The target is a DUF2147 domain-containing protein from Bacteroidota.

Target sequence: MKAVSILVLLLATFTLQAQDIFGKWKTIDDNTGKPRSVVEIYEKDGKAYGKILKLFREPGEDPDPICDECTDYRKNQRVIGMTIITDMVRDGDEWEDGEILDPENGKVYDCKLWVEDGKLKVRGYVAFFFRTQTWLPYTGE

Starting minibinder: QSILEQMIDDVEEEIYIIAENNGAAAALETEENIELDEESFLRMAPLYIRLSKLRRLYEAEQAAQ

Structure prediction before any mutation:
């Protein structure tokens, strides 16, 4: 009987590992709740990056936009295929010290990423102010 | 007060108003991170960019005097 109790205790100590940020995520418009893009987050040389794979366009929107508001090497480059998350560094269960670009306005923000309840949290900063978005797993092809 | 100082004051006032409307005006002094709603966050970012440019121009003006 004591062996069964020990097994149950050991199963209780196999708590979930923090899910990692890597994979494909649907970005969600905070105002409409609709998907806007698919972003793939991947690791290269010990840092994390995010690339836009796909855009969900509304009727009348440009199906293949460029970042005409960008002010760096991404200016006038196609948004589909663009790396918008750069140089993220792991810090425990979070990734930080990198940046995120909003290709609609060309603004770059300091960024923090973590996974919470199977969803990606994406936090952008301007000075001491921040806003957090929630991106959902993308399981389509 | 120079035109640049007035422009800086105007931008700083707008930053303060946005922060105050979000209950976060004290964060401007304490540097504590505070969450903004989307509209306020998107408005705040260009104000800080403009403020940085104006301050750089003001410093150049002072150095030329």
């Amino acid at each position: 009987m004591k062996a069964v109790s020990i097994l149950v205790l050991l199963l209780a100590t196999f708590t979930l590992q923090a899910q990692d940020i890597f994979g494909k995520w649907k970005t969600i418009d905070d105002n409409t709740g609709k998907p806007r893009s698919v972003v793939e987050i991947y690791e290269k040389d010990g840092k994390a990056y995010g690339k836009i794979l796909k855009l969900f366009r509304e009727p009348g929107e440009d199906p293949d936009p460029i970042c005409d508001e960008c002010t760096d090497y991404r200016k006038n480059q196609r948004v589909i295929g663009m790396t918008i998350i750069t140089d993220m560094v792991r810090d425990g269960d979070e990734w930080e010290d990198g940046e995120i670009l909003d290709p609609e306005n060309g603004k770059v923000y300091d960024c923090k990423l973590w996974v919470e309840d199977g969803k990606l949290k994406v936090r952008g900063y301007v000075a001491f102010f921040f806003r957090t978005q929630t991106w959902l797993p993308y399981t389509g092809e | 007060q120079s035109i640049l100082e007035q422009m800086i004051d105007d931008v700083e006032e707008e930053i303060y108003i946005i922060a105050e409307n979000n209950g976060a005006a004290a964060a401007l002094e304490t540097e504590e991170n505070i969450e903004l709603d989307e509209e306020s966050f998107l408005r705040m970012a260009p104000l800080y960019i403009r403020l940085s440019k104006l301050r750089r121009l003001y410093e150049a003006e002072q150095a030329a005097q």

All structures here are computed, and every verdict on binding comes from a prediction rather than a measurement.

## L28N+L36E

With L28N+L36E, the predicted interaction with the target suffers badly. In the template, the starting design, both leucines lie against the target's F129, and L36 also makes backbone hydrogen bonds to target F130 and R131. The mutant cannot be placed reliably, plausibly because polar side chains cover an aromatic ring poorly.

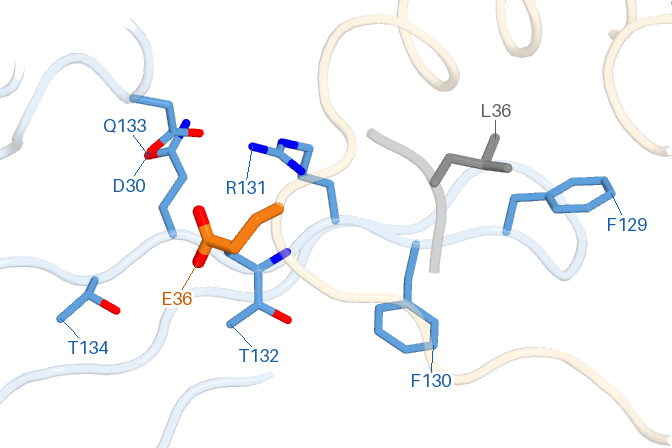
L36E laid onto the template's pose near target F129, F130 and R131, with the old side chain gray, the new one orange and target residues blue. In every panel, a dashed line is a polar contact in that particular model; some don't hold up in repeat predictions, and the text doesn't count them.

## E35W+D37E

If the binder undergoes E35W+D37E, the complex is expected to form less readily. In the template's loop, E35 rests on target F130 and D37 grazes target R131. Tryptophan might seem a natural partner for phenylalanine, but the model finds no dependable binding mode.

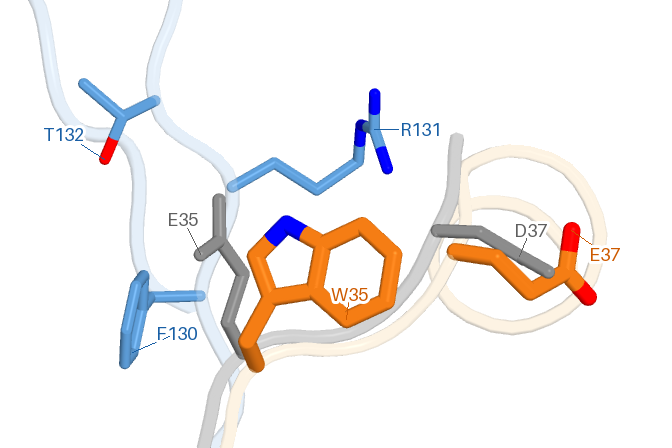
E35W+D37E beside target F130, R131 and T132.

## L36E+Y48M

Carrying L36E+Y48M, the design is predicted to bind far more weakly than the template. Y48, on the third helix, covers target V126, A127 and F129. The mutant's placement is uncertain, but removing that ring while putting a charge at 36 probably strips cover from F129.

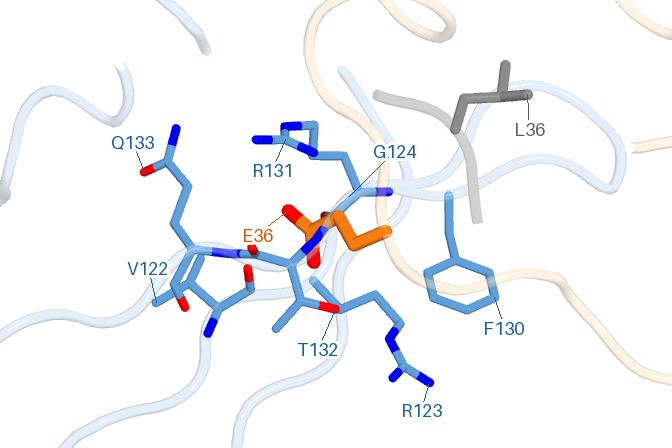
L36E laid onto the template's pose near target F130, R131 and T132.

## E31L+E35R

With E31L+E35R, modelled binding gets much worse. The template's two glutamates lie against target F128 and F130. Arginine at 35 could be repelled by nearby target R131, though no trustworthy structure emerges to check this.

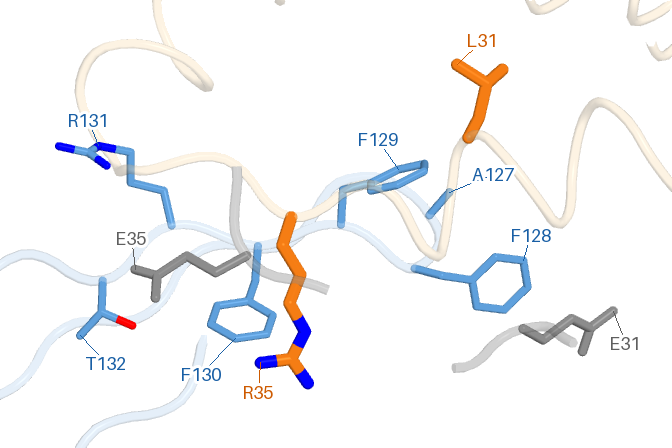
E31L+E35R laid onto the template's pose near target F128, F130 and R131.

## E31R+N33H+E35D+L36Q

Following E31R+N33H+E35D+L36Q, predicted binding is severely impaired. These changes rewrite much of the binder loop that runs along target F128 to R131. The model no longer settles on a complex, and no single change can be blamed, although position 36 again turns polar.

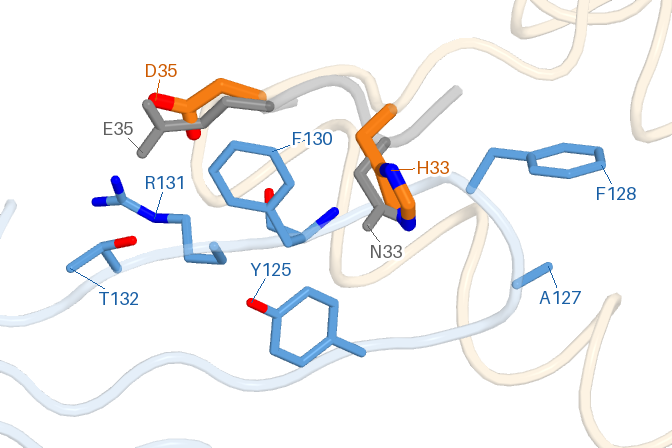
N33H and E35D near target F128, F130 and R131.

## L36E+F41L

L36E+F41L takes computed binding far below the template's. The binder's F41 reaches target Y109, G124 to V126, and F129 to R131, a hollow that leucine would probably underfill. The mutant docks unreliably, but so do the other L36E mutants, leaving the cost of F41L unknown.

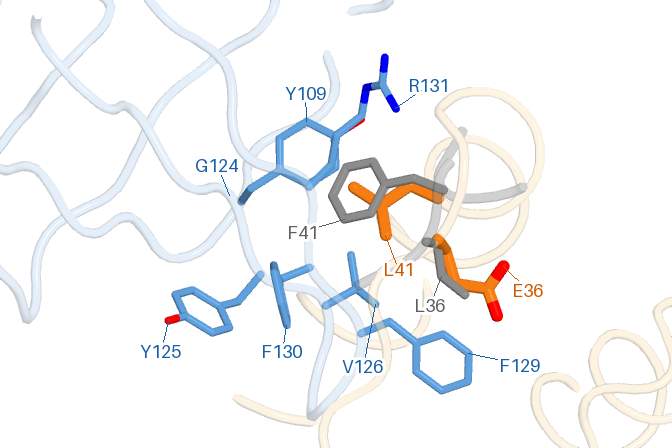
L36E+F41L among target Y109, V126, F129 and R131.

## E31V+Y48V

The modelled interaction suffers with E31V+Y48V. V31 still meets target F128, but the short V48 keeps only V126 and F129, losing A127. The binder's L28 and I34 pick up F128, while its A19 leaves F129 and its M44 leaves V126. The reach of tyrosine may matter here.

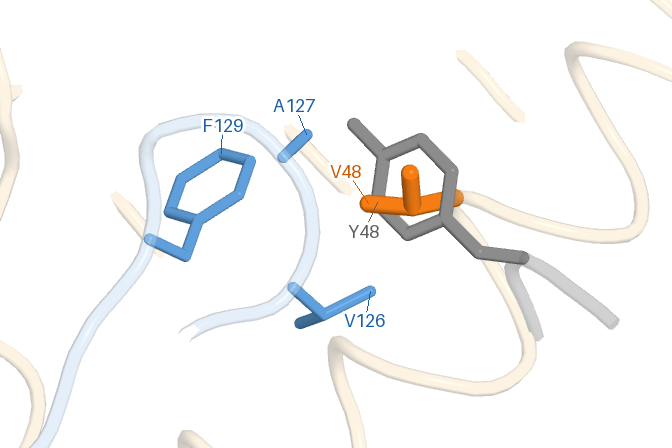
Y48V beside target V126, A127 and F129.

## I34V+I49Y

After I34V+I49Y, the complex is predicted to form more readily. V34 keeps the backbone hydrogen bonds to target F128 and F130 but gives up isoleucine's contact with F129. Y49 only brushes target K107, which I49 rested against. These thinner contacts do not explain the gain. This mutant becomes the template.

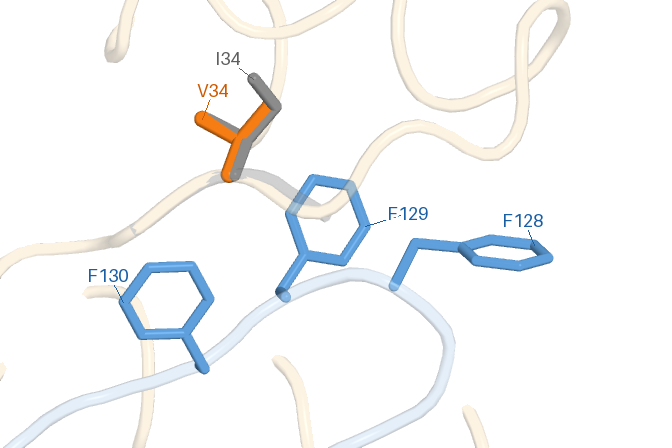
I34V alongside target F128, F129 and F130.

## E31D+A45G

Carrying E31D+A45G, the design is expected to be a weaker binder than the template. D31 still touches target F128. A45 sat against target Y109, whereas G45 merely skims V126, and the binder's F41 loses target F129. Glycine may leave a gap and loosen the helix.

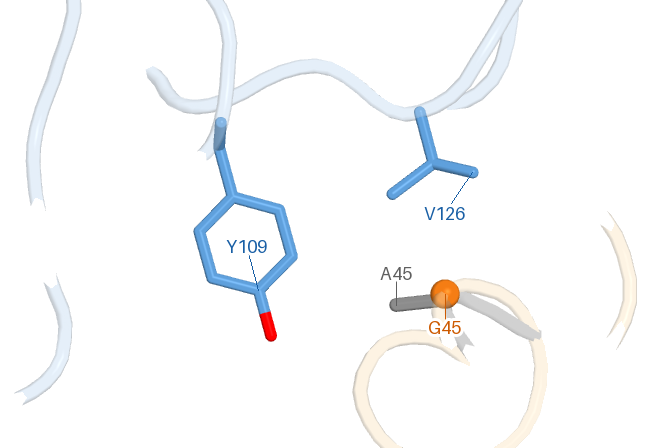
A45G near target Y109 and V126.

## E35D+A45V

For E35D+A45V, predicted binding gets far worse. V45 adds target K107 and V126 to alanine's Y109 contact, and the binder's V34 gains target F129. D35 stays against target F130 but loses the template's hydrogen bond to the target's T132 backbone, perhaps because aspartate is one carbon too short.

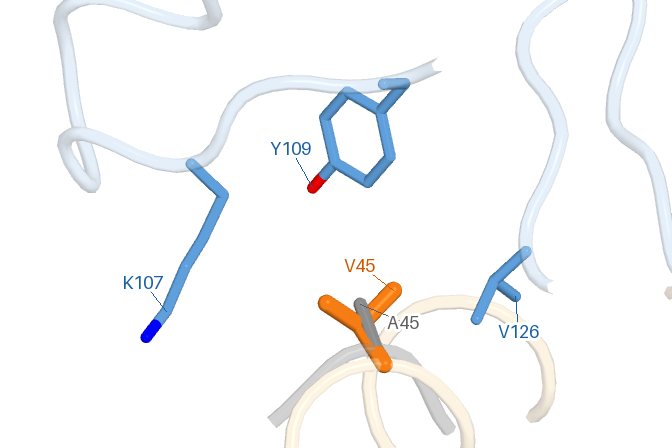
A45V among target K107, Y109 and V126.

## D37P+A45V

Following D37P+A45V, the complex shows improved binding in the model. V45 again reaches target K107, Y109 and V126. P37, like the aspartate, hardly meets target R131, though it may stiffen the loop. Since both A45V mutants make the same valine contacts, E35D probably caused the previous loss, but the credit here cannot be divided. This mutant is the new template.

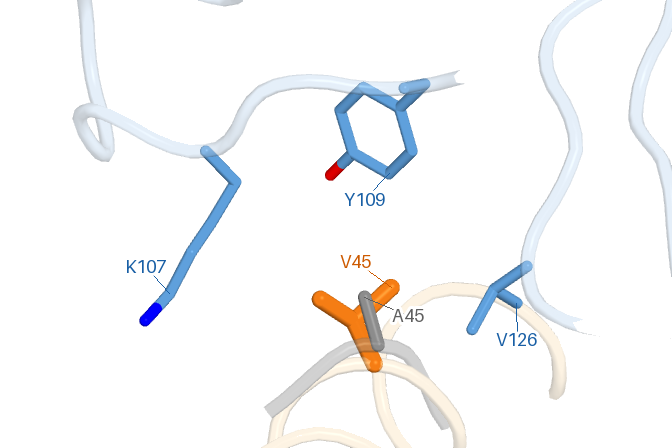
A45V with target K107, Y109 and V126.

## L36Q+P37W

L36Q+P37W sends predicted binding sharply down, and no credible complex is found. Glutamine could in principle keep L36's backbone bonds, so losing its hydrophobic contact with target F129 is a likelier problem. Replacing proline with bulky tryptophan may also disturb the loop.

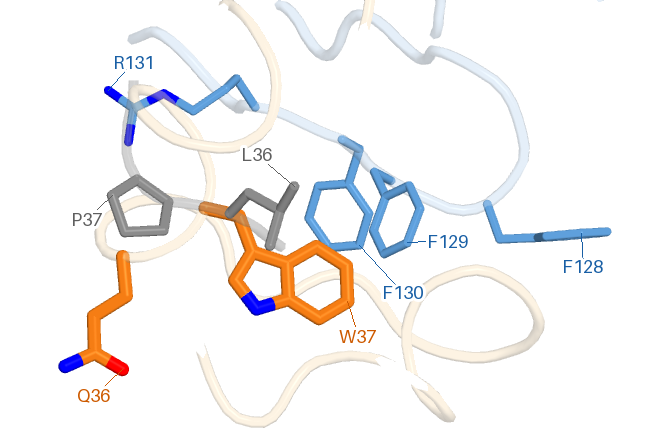
L36Q+P37W laid onto the template's pose near target F129, F130 and R131.

## V34A+E35L+E38D+Y49R

The computed interaction suffers heavily with V34A+E35L+E38D+Y49R. A34 keeps its backbone bonds, but L35 cannot hydrogen-bond to target T132, and the binder's L36 loses its bond to target R131. D38 trades a hydrogen bond to target N31 for a salt bridge with R131, while lying near the like-charged target D30. R49 only grazes target K107. The salt bridge seemingly cannot offset the losses.

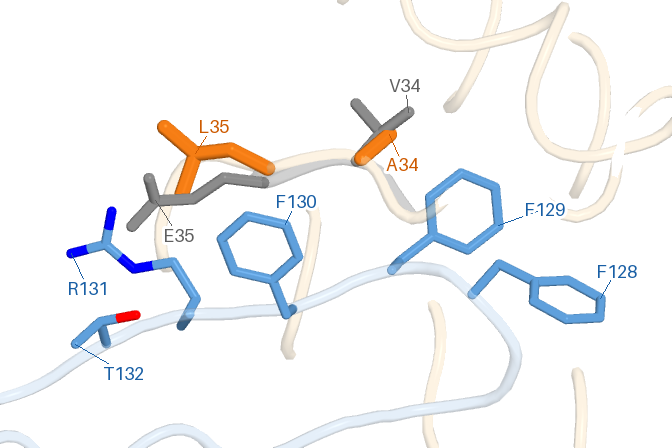
V34A and E35L along target F128 to T132.

## A27W+Y48I

With A27W+Y48I, the complex is expected to form far less readily. A27 skimmed target F128 and F129, but W27 finds no lasting contact. I48 retains tyrosine's partners, yet the binder's E35 and L36 lose their hydrogen bonds to target T132 and R131, and its F41 leaves target G124. The binder may sit differently as a whole.

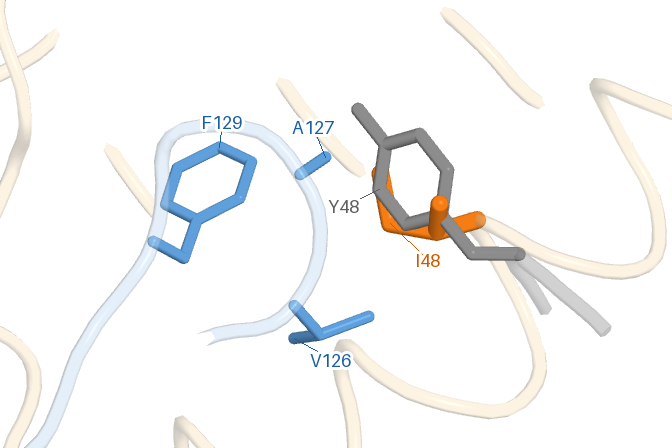
Y48I beside target V126, A127 and F129.

## A19W+L28M+N33I+V34E

Carrying A19W+L28M+N33I+V34E, the design is predicted to be a much weaker binder, and its position on the target is unresolved. The template's A19 and L28 touch target F129, N33 touches F130, and V34 pairs with the target backbone. Tryptophan at 19 may crowd F129, and a charge at 34 may suit the aromatic surroundings poorly.

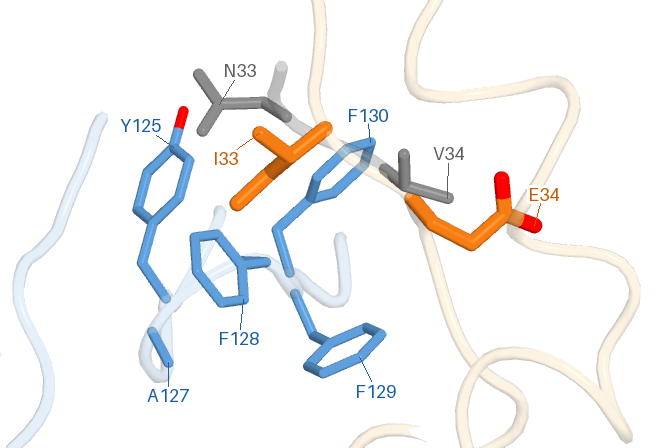
N33I and V34E near target F128, F129 and F130.

## M44I+V45M

As for M44I+V45M, modelled binding gets worse. I44 still meets target F129, and M45 keeps target K107, Y109 and V126. The contacts offer no explanation, though the new shapes may fit less snugly.

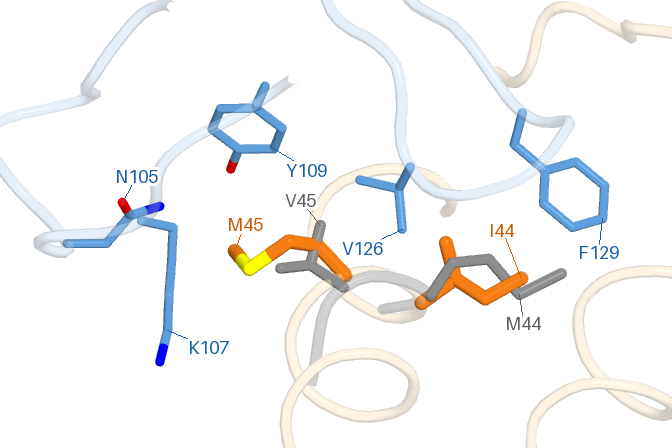
M44I+V45M near target K107, Y109, V126 and F129.

## E31K+L36F

Following E31K+L36F, predicted binding is greatly impaired. K31 still touches target F128, and F36 keeps leucine's backbone bonds and its contact with target F129. However, the binder's A19 loses F129, and its E35 loses the bond to target T132. The larger ring or the reversed charge may nudge the loop, so hydrophobicity at 36 is no guarantee.

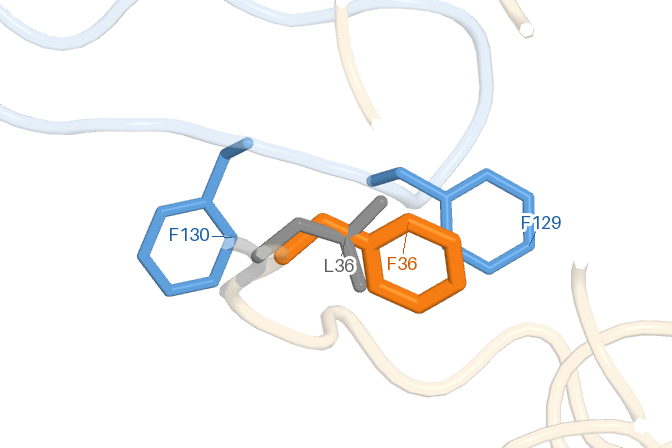
L36F beside target F129 and F130.

## I18V+A27N+L28M+N33P

I18V+A27N+L28M+N33P puts computed binding above the template's. N27 now rests on target F128, and M28 spans both F128 and F129. P33 keeps the contact with target F130 and may steady the loop, while the binder's E35 gains target R131. Position 18 stays off the interface. Fuller cover of F128 plausibly helps, although no change is isolated and L28M also appeared in a losing mutant. All four carry forward.

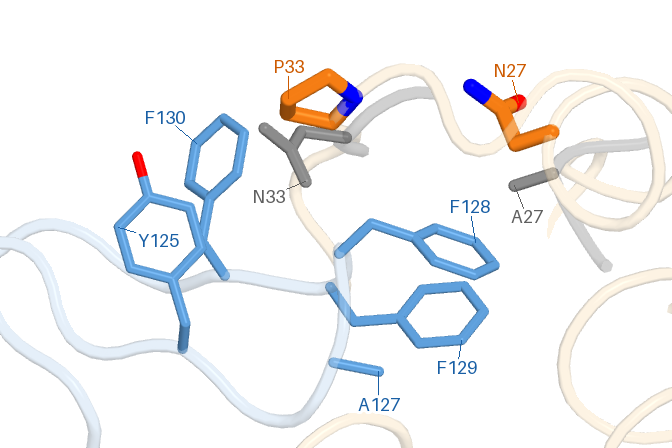
A27N and N33P near target F128, F129 and F130.

## M28S+M44Y

The predicted interaction suffers greatly with M28S+M44Y. Y44 keeps target F129 and adds contact with V126, including a hydrogen bond to its backbone. But S28 lets go of target F128 and F129, the binder's N27 leaves F128, and its E35 loses target R131 and T132. Uncovering the phenylalanines probably costs more than tyrosine adds.

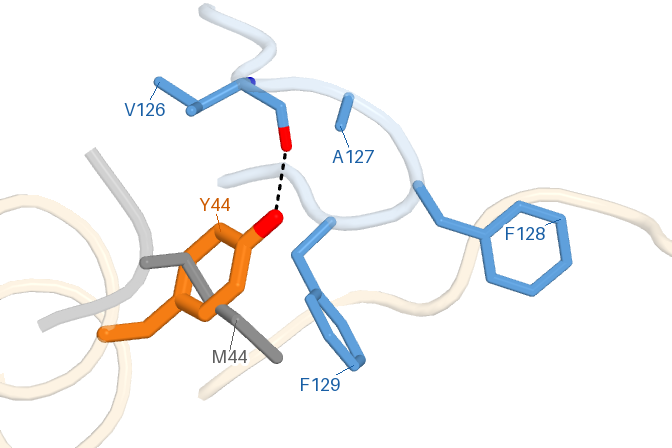
M44Y beside target V126 and F129.

## What the target wants

The best design carries I18V+A27N+L28M+N33P+I34V+D37P+A45V+I49Y. It is predicted to bind far better than the start, with a confidently modelled interface.

Final sequence: QSILEQMIDDVEEEIYIVAENNGAAANMETEEPVELPEESFLRMVPLYYRLSKLRRLYEAEQAAQ

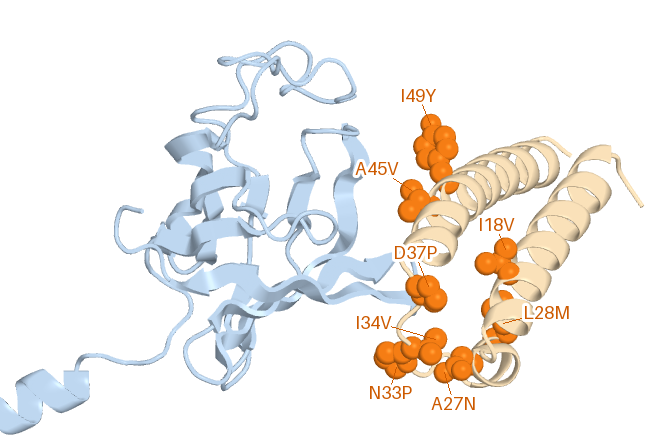
The final complex, with the target pale blue, the binder pale orange and side chains that differ from the start as orange spheres.

The predictions favor a binder that pairs its backbone with target F128, F130 and R131 through positions 34 and 36, and surrounds the target's phenylalanines. They favor leucine at 36, a long hydrophobic side chain at 28, a small one at 19, and methionine at 44. Aromatic F41 and Y48 cover the patch around target V126 and F129, while a compact valine at 45 reaches target K107 and Y109.

In the binder loop, the predictions favor keeping E31 against target F128 and E35 within hydrogen-bonding reach of target T132, with prolines at 33 and 37 fitting well. They disfavor polar residues at 28 or 36, glycine at 45, tryptophan at 19, 27, 35 or 37, and losing the ring at 48. Every mutant combines several changes, so each preference is an inference.